Reading a nanobody interface on a DUF1799 domain-containing protein, one variant at a time

The target is a DUF1799 domain-containing protein from Oceanospirillum sediminis, possibly a single domain of it.

Target sequence: MDVLPENWLALQIFLQCQTQWRVIAGMGGAFYQGLDYPSVDVVIRLQAPKKKRRKTFQAVQLIEQGALSRINEKN

The binder is a nanobody, with residues numbered sequentially along the chain rather than by an antibody scheme.

Starting binder sequence: QVQLVESGGGLVQAGGSLRLSCAASGYTSDIILMGWFRQAPGKEREGVAAMVLAADAPLYADSVKGRFTISRDKGKNTVYLQMDSLKPEDTATYYCAAFTSENIGSGGFQWGQGTQVTVSS

This is the structural model for those sequences.
Amino acid sequence: MDVLPENWLALQIFLQCQTQWRVIAGMGGAFYQGLDYPSVDVVIRLQAPKKKRRKTFQAVQLIEQGALSRINEKN
Amino acid sequence: QVQLVESGGGLVQAGGSLRLSCAASGYTSDIILMGWFRQAPGKEREGVAAMVLAADAPLYADSVKGRFTISRDKGKNTVYLQMDSLKPEDTATYYCAAFTSENIGSGGFQWGQGTQVTVSS
């Protein structure tokens, strides 16, 4: 998979979605499952040009994966 | 806590190049993304470039795409910003920033002190 540079917009969208994490609470604390993608889609549709929406979503997912690896690595 | 130290700023003529460095220390295993913001006098701080560390994936603002390159040292928590074809409009204080696991939910950043870049015509 080729890694293509994405614009800064994907990071801005990721940051705006920080209230949209799906979380399971347990005895050892919270487990983060990922962002709620319908919510991410709403923000993308409001802010990203139609031509860039697929790539923007993919970049948000890449940032999401990076975040989850750090959170879940500690568990 | 993560501490960020920038270096490499200076004065350069239009068309020139500079290379900024940002070294992270402290709880660096918590870092998800490192990047650069800039702020010119009288303007709001704006994003420039960032690196999603786990994926080695760069992100660029449209205004710098093709001119600036973000990179990192493998095995170190240091990111670099190679700035080529500099324009007077690039004049600003450049801040290193880190997004860590502690910033999940809040959307904030950990910030460096900043390094001045001045591009003269």

Every structure and every binding outcome described here was computed, not measured.

The first variant carried Ser29 to Thr, in CDR1, and Gly107 to Pro, in CDR3. With both swaps in place, the binder appeared to match the starting design, which stayed the running best. Ser29 only brushed the target's Arg70, and Thr29 did the same. Gly107 skimmed the target's Leu15 and Gln18, and so did Pro107. Neither position leaned much on the target before or after, which probably explains the level result.

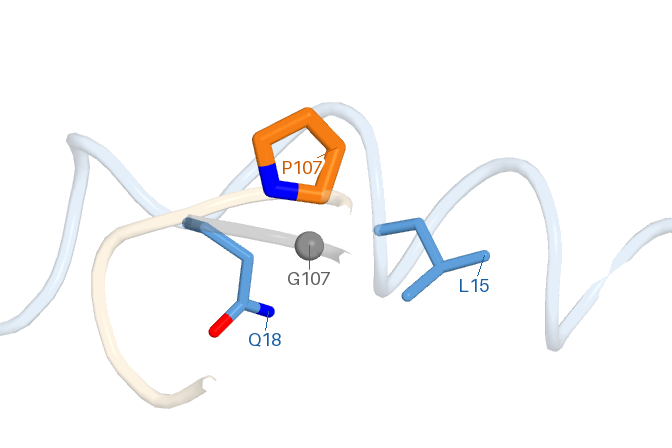
Close-up of Gly107 to Pro in the binder, with the old side chain in gray, the new one in orange and the target's Leu15 and Gln18 in blue. These views use one predicted model apiece and draw its polar contacts as dashes; the text counts only contacts that most of the models share.

Next came Tyr27 to Asp, in CDR1, with Ala55 to Tyr, in CDR2. When introduced into this binder, the pair was predicted to improve binding to the target, and the variant became the running best. Residue 27 had no lasting contact with the target as Tyr or as Asp. Ala55 had rested on the target's Leu62 alone. Tyr55 covered Leu4, Leu62 and Gly66, and its side chain hydrogen-bonded to the backbone of Leu62. A large aromatic ring that also carries a hydroxyl plausibly suits this mostly greasy patch better than a lone methyl group, although the two swaps were not tested apart.

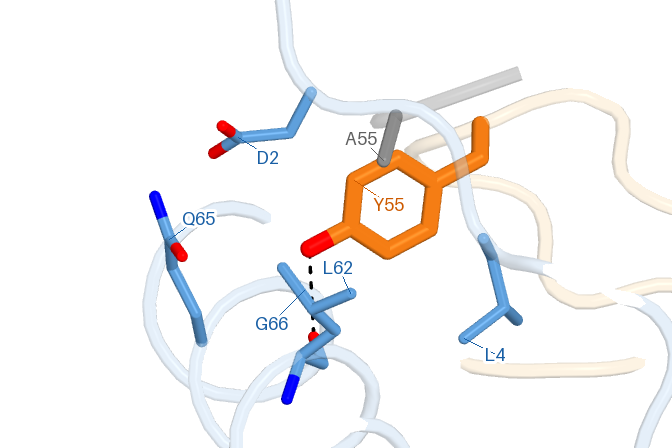
Close-up of Ala55 to Tyr in the binder, with the target's Asp2, Leu4, Leu62, Gln65 and Gly66.

Two more CDR1 swaps followed: Ser29 to Asp and Ile32 to Ser. Probably, they left the binder binding the target less tightly, and the running best was kept. Asp29 touched the target's Arg70 only lightly, with no salt bridge seen. Ile32 had sat against the target's Ala67; Ser32 reached both Ala67 and Arg70. The contacts therefore show no obvious loss. One possible reason is that a small polar side chain buries less greasy surface against Ala67 than Ile does.

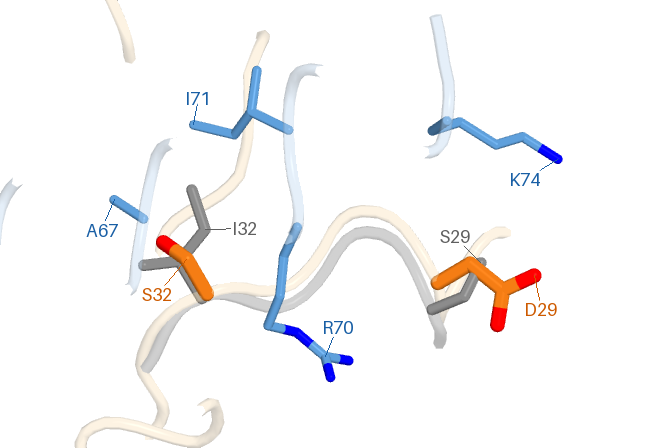
Close-up of Ser29 to Asp and Ile32 to Ser in the binder, with the target's Ala67, Arg70, Ile71 and Lys74.

The next variant combined Leu59 to Val, in CDR2, with Ser106 to Tyr, in CDR3. With these swaps in place, the binder appeared to match the running best, which was not replaced. Leu59 had lain against the target's Glu6, Trp8 and Leu11, while Val59 met Leu4, Asn7 and Trp8. Residue 106 grazed the target's Gln18 in either form. Val is smaller than Leu but still greasy, and it kept the contact with Trp8, which may be why little changed.

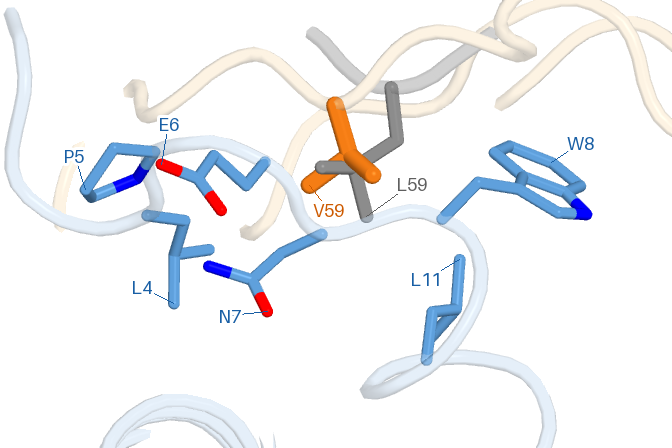
Close-up of Leu59 to Val in the binder, with the target's Leu4, Pro5, Glu6, Asn7, Trp8 and Leu11.

Two CDR3 swaps came next, Ser106 to Met and Phe109 to Ala. When introduced into this binder, they were predicted to impair binding to the target, so neither was carried forward. Met106 made only light contact with the target's Gln18 and Thr19. Phe109 had pressed its ring against the target's Leu15, and Ala109 had no lasting contact at all. In CDR2, Val52 and Ala57 also came away from the target's Leu4. Losing a large greasy side chain beside Leu15 is the likeliest cause, though Met106 was not tested separately.

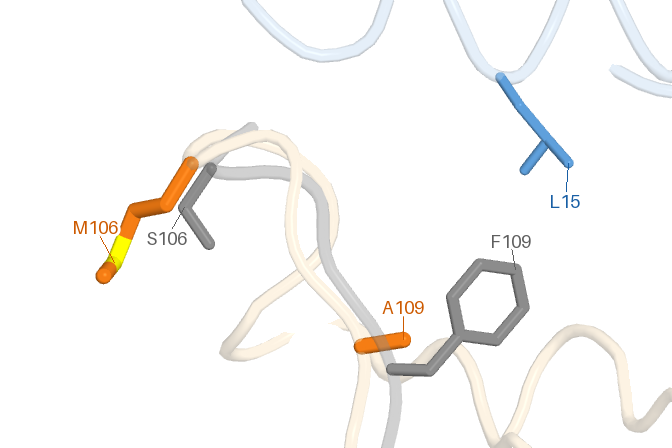
Close-up of Ser106 to Met and Phe109 to Ala in the binder, with the target's Leu15.

Leu53 to Ile, in CDR2, was then paired with Ile104 to Thr, in CDR3. Probably, this left the binder binding the target just as tightly, and the running best stood. Residue 53 brushed the target's Arg70 before and after. Ile104 had nestled among the target's Trp21, Tyr32 and Ile71, with a hydrogen bond from its backbone to Tyr32. Thr104 kept only Ile71. That looks like a real loss, but contacts appeared elsewhere, including a hydrogen bond from the backbone of Ser29 to the target's Arg70. These may have offset it.

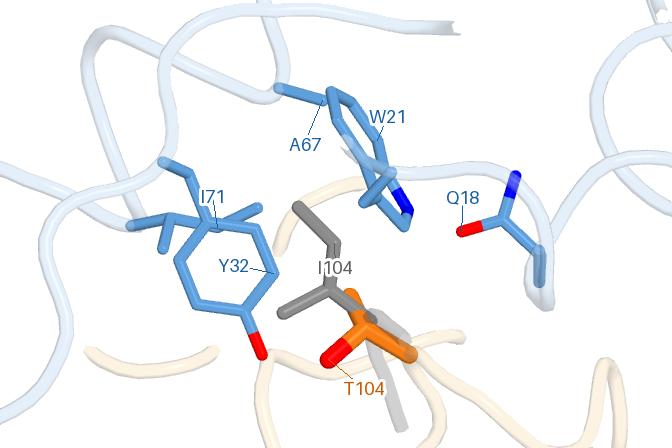
Close-up of Ile104 to Thr in the binder, with the target's Gln18, Trp21, Tyr32, Ala67 and Ile71.

Asp30 to Glu, in CDR1, was tried with Ile104 to Val. With both in place, the binder appeared to match the running best, which again stayed as it was. Glu30 kept the salt bridge that Asp30 had made with the target's Lys74. Val104 still lay against the target's Trp21, Tyr32 and Ile71, though the backbone hydrogen bond to Tyr32 was gone. Each swap preserved the character of the side chain, acidic in one case and greasy in the other, which fits the level outcome.

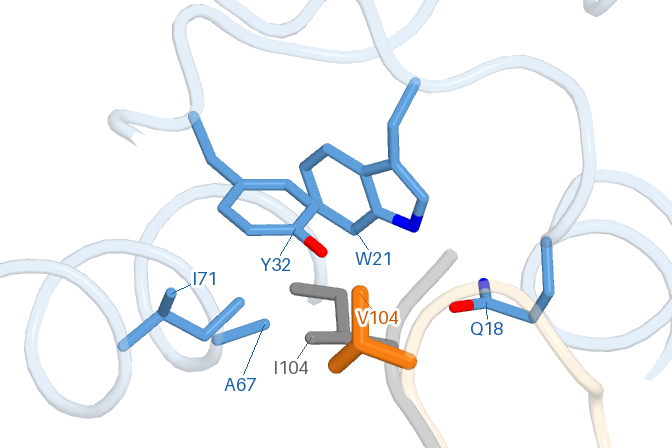
Close-up of Ile104 to Val in the binder, with the target's Gln18, Trp21, Tyr32, Ala67 and Ile71.

Three swaps then arrived together: Ile32 to Leu in CDR1, and Ser101 to Arg and Gly107 to Gln in CDR3. When introduced into this binder, they were predicted to impair binding to the target, and the running best was kept. Leu32 moved from the target's Ala67 to its Ile71. Arg101 gained hydrogen bonds to the backbone of the target's Ile71 and to Asn75, where Ser101 had only grazed Lys74. Gln107 touched the target lightly, as Gly107 had. The added bonds did not bring a better prediction. One possible reason is that Arg101 put a positive charge near the target's own Lys74.

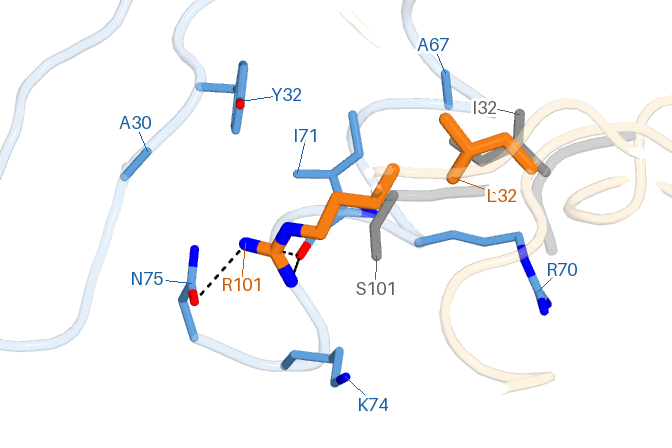
Close-up of Ile32 to Leu and Ser101 to Arg in the binder, with the target's Ala30, Tyr32, Ala67, Arg70, Ile71, Lys74 and Asn75.

Leu33 to Val, in CDR1, was combined with Ile104 to Glu. Probably, this left the binder binding the target far less tightly, and the variant was dropped. Val33 settled more firmly on the target's Leu11 than Leu33 had. Glu104, however, lost the target's Trp21, Tyr32 and Ile71 altogether. A negative charge is costly to bury among greasy and aromatic side chains, so Glu104 is the more likely culprit, though the pair was not separated.

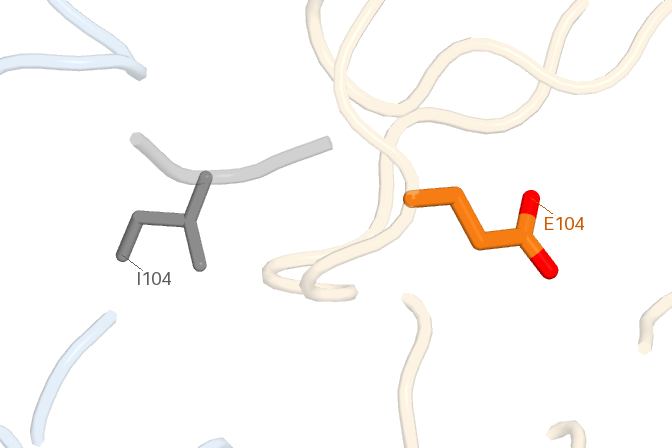
Close-up of Ile104 to Glu, with the old binder laid onto the new pose and no target residue close enough to be drawn.

Leu53 to Gln was next, together with Ile104 to Phe. With these swaps in place, the binder appeared to underperform the running best, which was retained. Gln53 touched the target's Arg70 as lightly as Leu53 had. Phe104 kept the target's Trp21, Tyr32 and Ile71 but not the backbone hydrogen bond to Tyr32. Nearby, the side chain of Tyr55 exchanged its hydrogen bond to the backbone of the target's Leu62 for one to Gln65. These mixed changes do not clearly explain the drop.

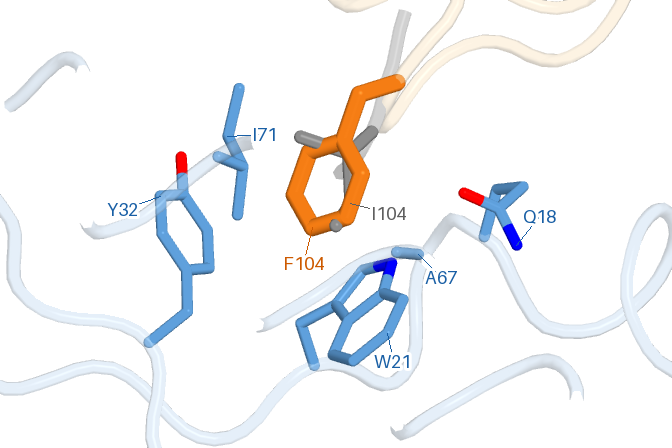
Close-up of Ile104 to Phe in the binder, with the target's Gln18, Trp21, Tyr32, Ala67 and Ile71.

The same Ile104 to Phe swap returned, this time with Ala50 to Val in CDR2. When introduced into this binder, the pair was predicted to improve binding to the target, and the variant became the running best. Ala50 had only brushed the target's Trp8 and Leu11, whereas Val50 sat firmly against both. Phe104 lay against the target's Trp21, Tyr32, Ala67 and Ile71. More greasy surface at both positions probably helped, but Phe104 had just appeared in a weaker variant, so it cannot be credited alone.

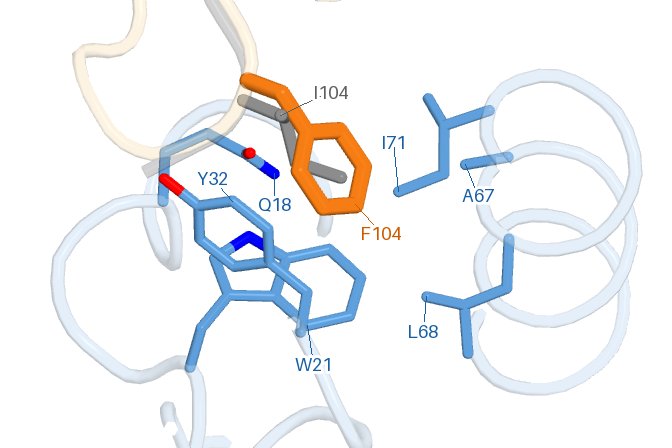
Close-up of Ile104 to Phe in the binder, with the target's Gln18, Trp21, Tyr32, Ala67, Leu68 and Ile71.

Three swaps followed on that design: Asp30 to Ser, Leu53 to Tyr and Ser101 to Ala. Probably, they left the binder binding the target more tightly, and all three were carried forward in a new running best. By this stage Asp30 had no lasting contact with the target, so no salt bridge was given up, and Ser30 rested on Lys74. Tyr53 covered the target's Arg70, as Leu53 had. Residue 101 skimmed Ile71 in both forms. An aromatic ring often pairs well with a positively charged side chain, which may favor Tyr53, but the three swaps were not separated.

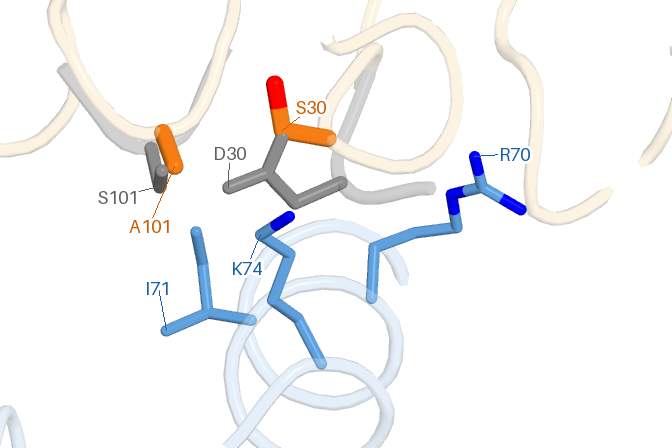
Close-up of Asp30 to Ser and Ser101 to Ala in the binder, with the target's Arg70, Ile71 and Lys74.

Tyr55 to Lys was then joined with Phe104 to Leu. With both in place, the binder appeared to underperform the running best by a wide margin, and neither swap was kept. Tyr55 had covered the target's Asp2, Leu4, Leu62 and Gly66 and hydrogen-bonded to the backbone of Leu62. Lys55 gave up Asp2, Leu4 and that bond, gaining one to Gln65. Leu104 lost the target's Ala67 and Leu68. Replacing two aromatic rings, one of them with a charged chain, plausibly cost greasy contact at both sites.

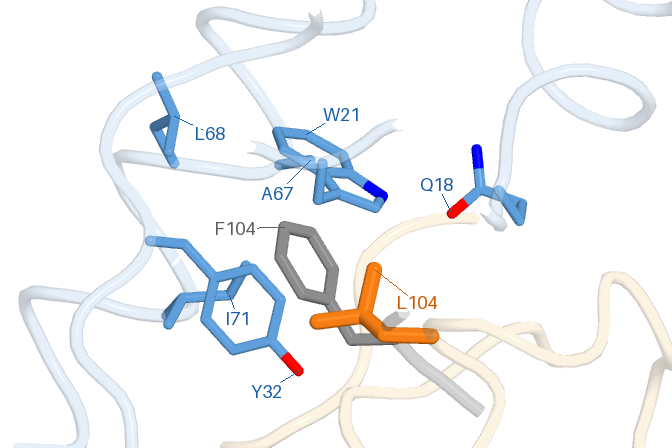
Close-up of Phe104 to Leu in the binder, with the target's Gln18, Trp21, Tyr32, Ala67, Leu68 and Ile71.

Two CDR3 swaps came next, Phe99 to Leu and Gly108 to Arg. When introduced into this binder, they were predicted to impair binding to the target, so the running best held. Phe99 had lain against the target's Leu15 and Gln18; Leu99 only grazed them and Phe14. Residue 108 had no lasting contact in either form. Away from the swaps, the salt bridge from the binder's Lys65 to the target's Glu6 disappeared. The smaller, non-aromatic Leu99 probably filled its site less well, but a share for Arg108 cannot be excluded.

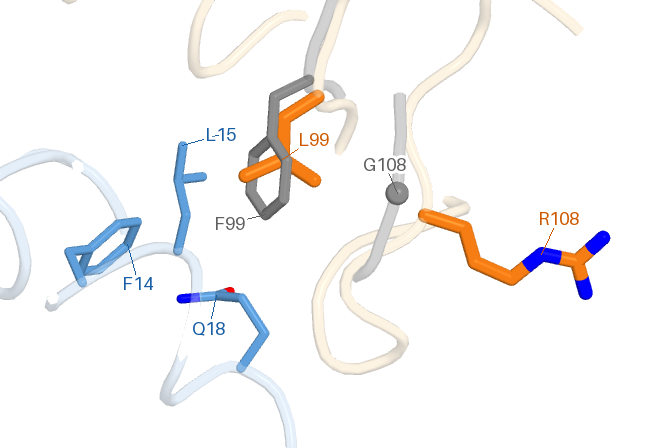
Close-up of Phe99 to Leu and Gly108 to Arg in the binder, with the target's Phe14, Leu15 and Gln18.

Gly108 to Arg appeared again, now with Phe109 to Leu. Probably, this left the binder binding the target less tightly, and the running best was unchanged. Arg108 once more found no lasting partner on the target. Leu109 only skimmed the target's Leu15, where Phe109 had rested firmly. The loss of the ring is a likely reason, in keeping with the earlier Ala109 variant, but Arg108 was present here too.

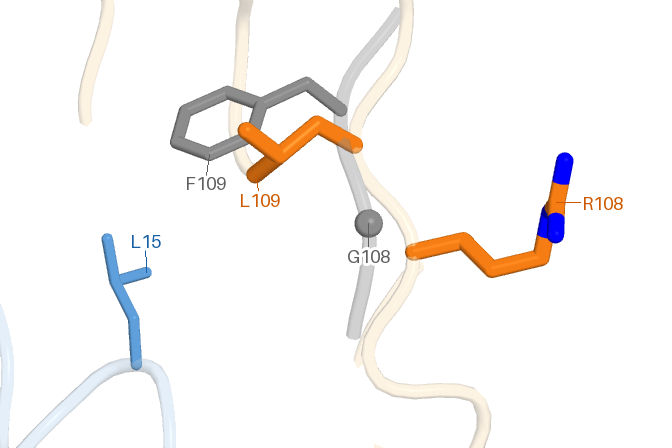
Close-up of Gly108 to Arg and Phe109 to Leu in the binder, with the target's Leu15.

Leu59 to Ile was paired with Gly107 to Ser. With these swaps in place, the binder appeared to underperform the running best, which was kept. Leu59 had lain against the target's Leu4, Glu6, Trp8 and Leu11; Ile59 met Leu4, Asn7 and Trp8. Ser107 lost the light touch on the target's Gln18. Ser30 also came away from Lys74, and Leu33 from Leu11. Val59 had earlier met the same target residues as Ile59 without a predicted penalty, so the change at 59 does not by itself explain this result.

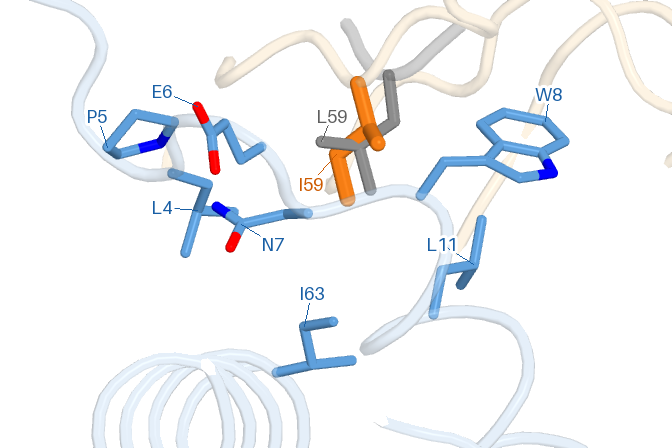
Close-up of Leu59 to Ile in the binder, with the target's Leu4, Pro5, Glu6, Asn7, Trp8, Leu11 and Ile63.

Phe104 to Pro was tried with its neighbor, Gly105 to Leu. When introduced into this binder, the two were predicted to impair binding to the target, and they were not carried forward. Pro104 kept the target's Tyr32 and Ile71 but lost Trp21, Ala67 and Leu68. Leu105 reached Trp21, Val23 and Tyr32, yet the hydrogen bond from the backbone of residue 105 to the target's Gln18 was gone. Leu105 apparently did not make up for the lost ring and hydrogen bond.

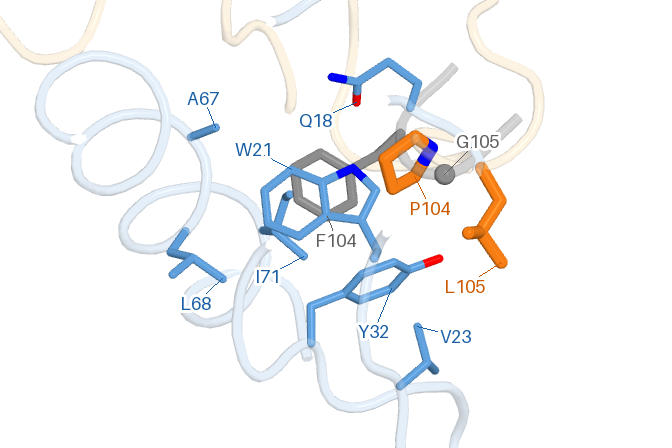
Close-up of Phe104 to Pro and Gly105 to Leu in the binder, with the target's Gln18, Trp21, Val23, Tyr32, Ala67, Leu68 and Ile71.

The overall best was therefore the variant that brought in Ser30, Tyr53 and Ala101 on top of Asp27, Val50, Tyr55 and Phe104. It was predicted to bind far better than the starting design.

Final binder sequence: QVQLVESGGGLVQAGGSLRLSCAASGDTSSIILMGWFRQAPGKEREGVAVMVYAYDAPLYADSVKGRFTISRDKGKNTVYLQMDSLKPEDTATYYCAAFTAENFGSGGFQWGQGTQVTVSS

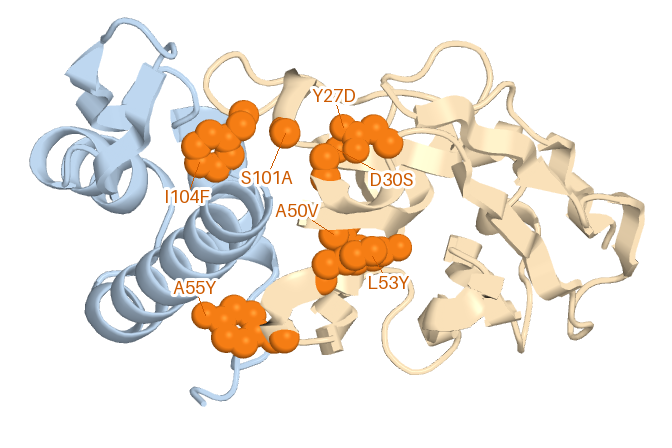
The whole final complex, with the target in pale blue, the binder in pale orange and the side chains that differ from the start as orange spheres.

Taken together, the predictions favor a binder that lays greasy and aromatic side chains over the target's helices and anchors them with a few polar contacts. In CDR3, position 104 faces the target's Trp21, Tyr32 and Ile71 and wants an uncharged, greasy side chain. Phe served there in the final design, though its benefit depended on its companions, and Val and Thr each held level with Ile in the earlier background. Glu is the choice to avoid. Positions 99 and 109 lie by the target's Leu15 and favor Phe, since every variant with a smaller side chain at either one was predicted to be weaker, always alongside another swap.

In CDR2, position 55 favors Tyr, which covers the target's Leu4 and Leu62 and bonds to the backbone of Leu62; Lys looks like a poor substitute. Val at 50, against the target's Trp8 and Leu11, and Tyr at 53, over Arg70, both belong to improved variants, but neither was isolated. Position 59 wants a greasy side chain, with Leu the safe choice.

In CDR1, Ile at 32 is best left alone, since both variants that changed it did worse. An acid at 30 is not essential for meeting the target's Lys74. The predictions also advise caution about adding Arg at 101 or 108, or replacing Gly105, whose backbone bonds to the target's Gln18. Most swaps were tested in company, so these are leads to test one at a time, not settled rules.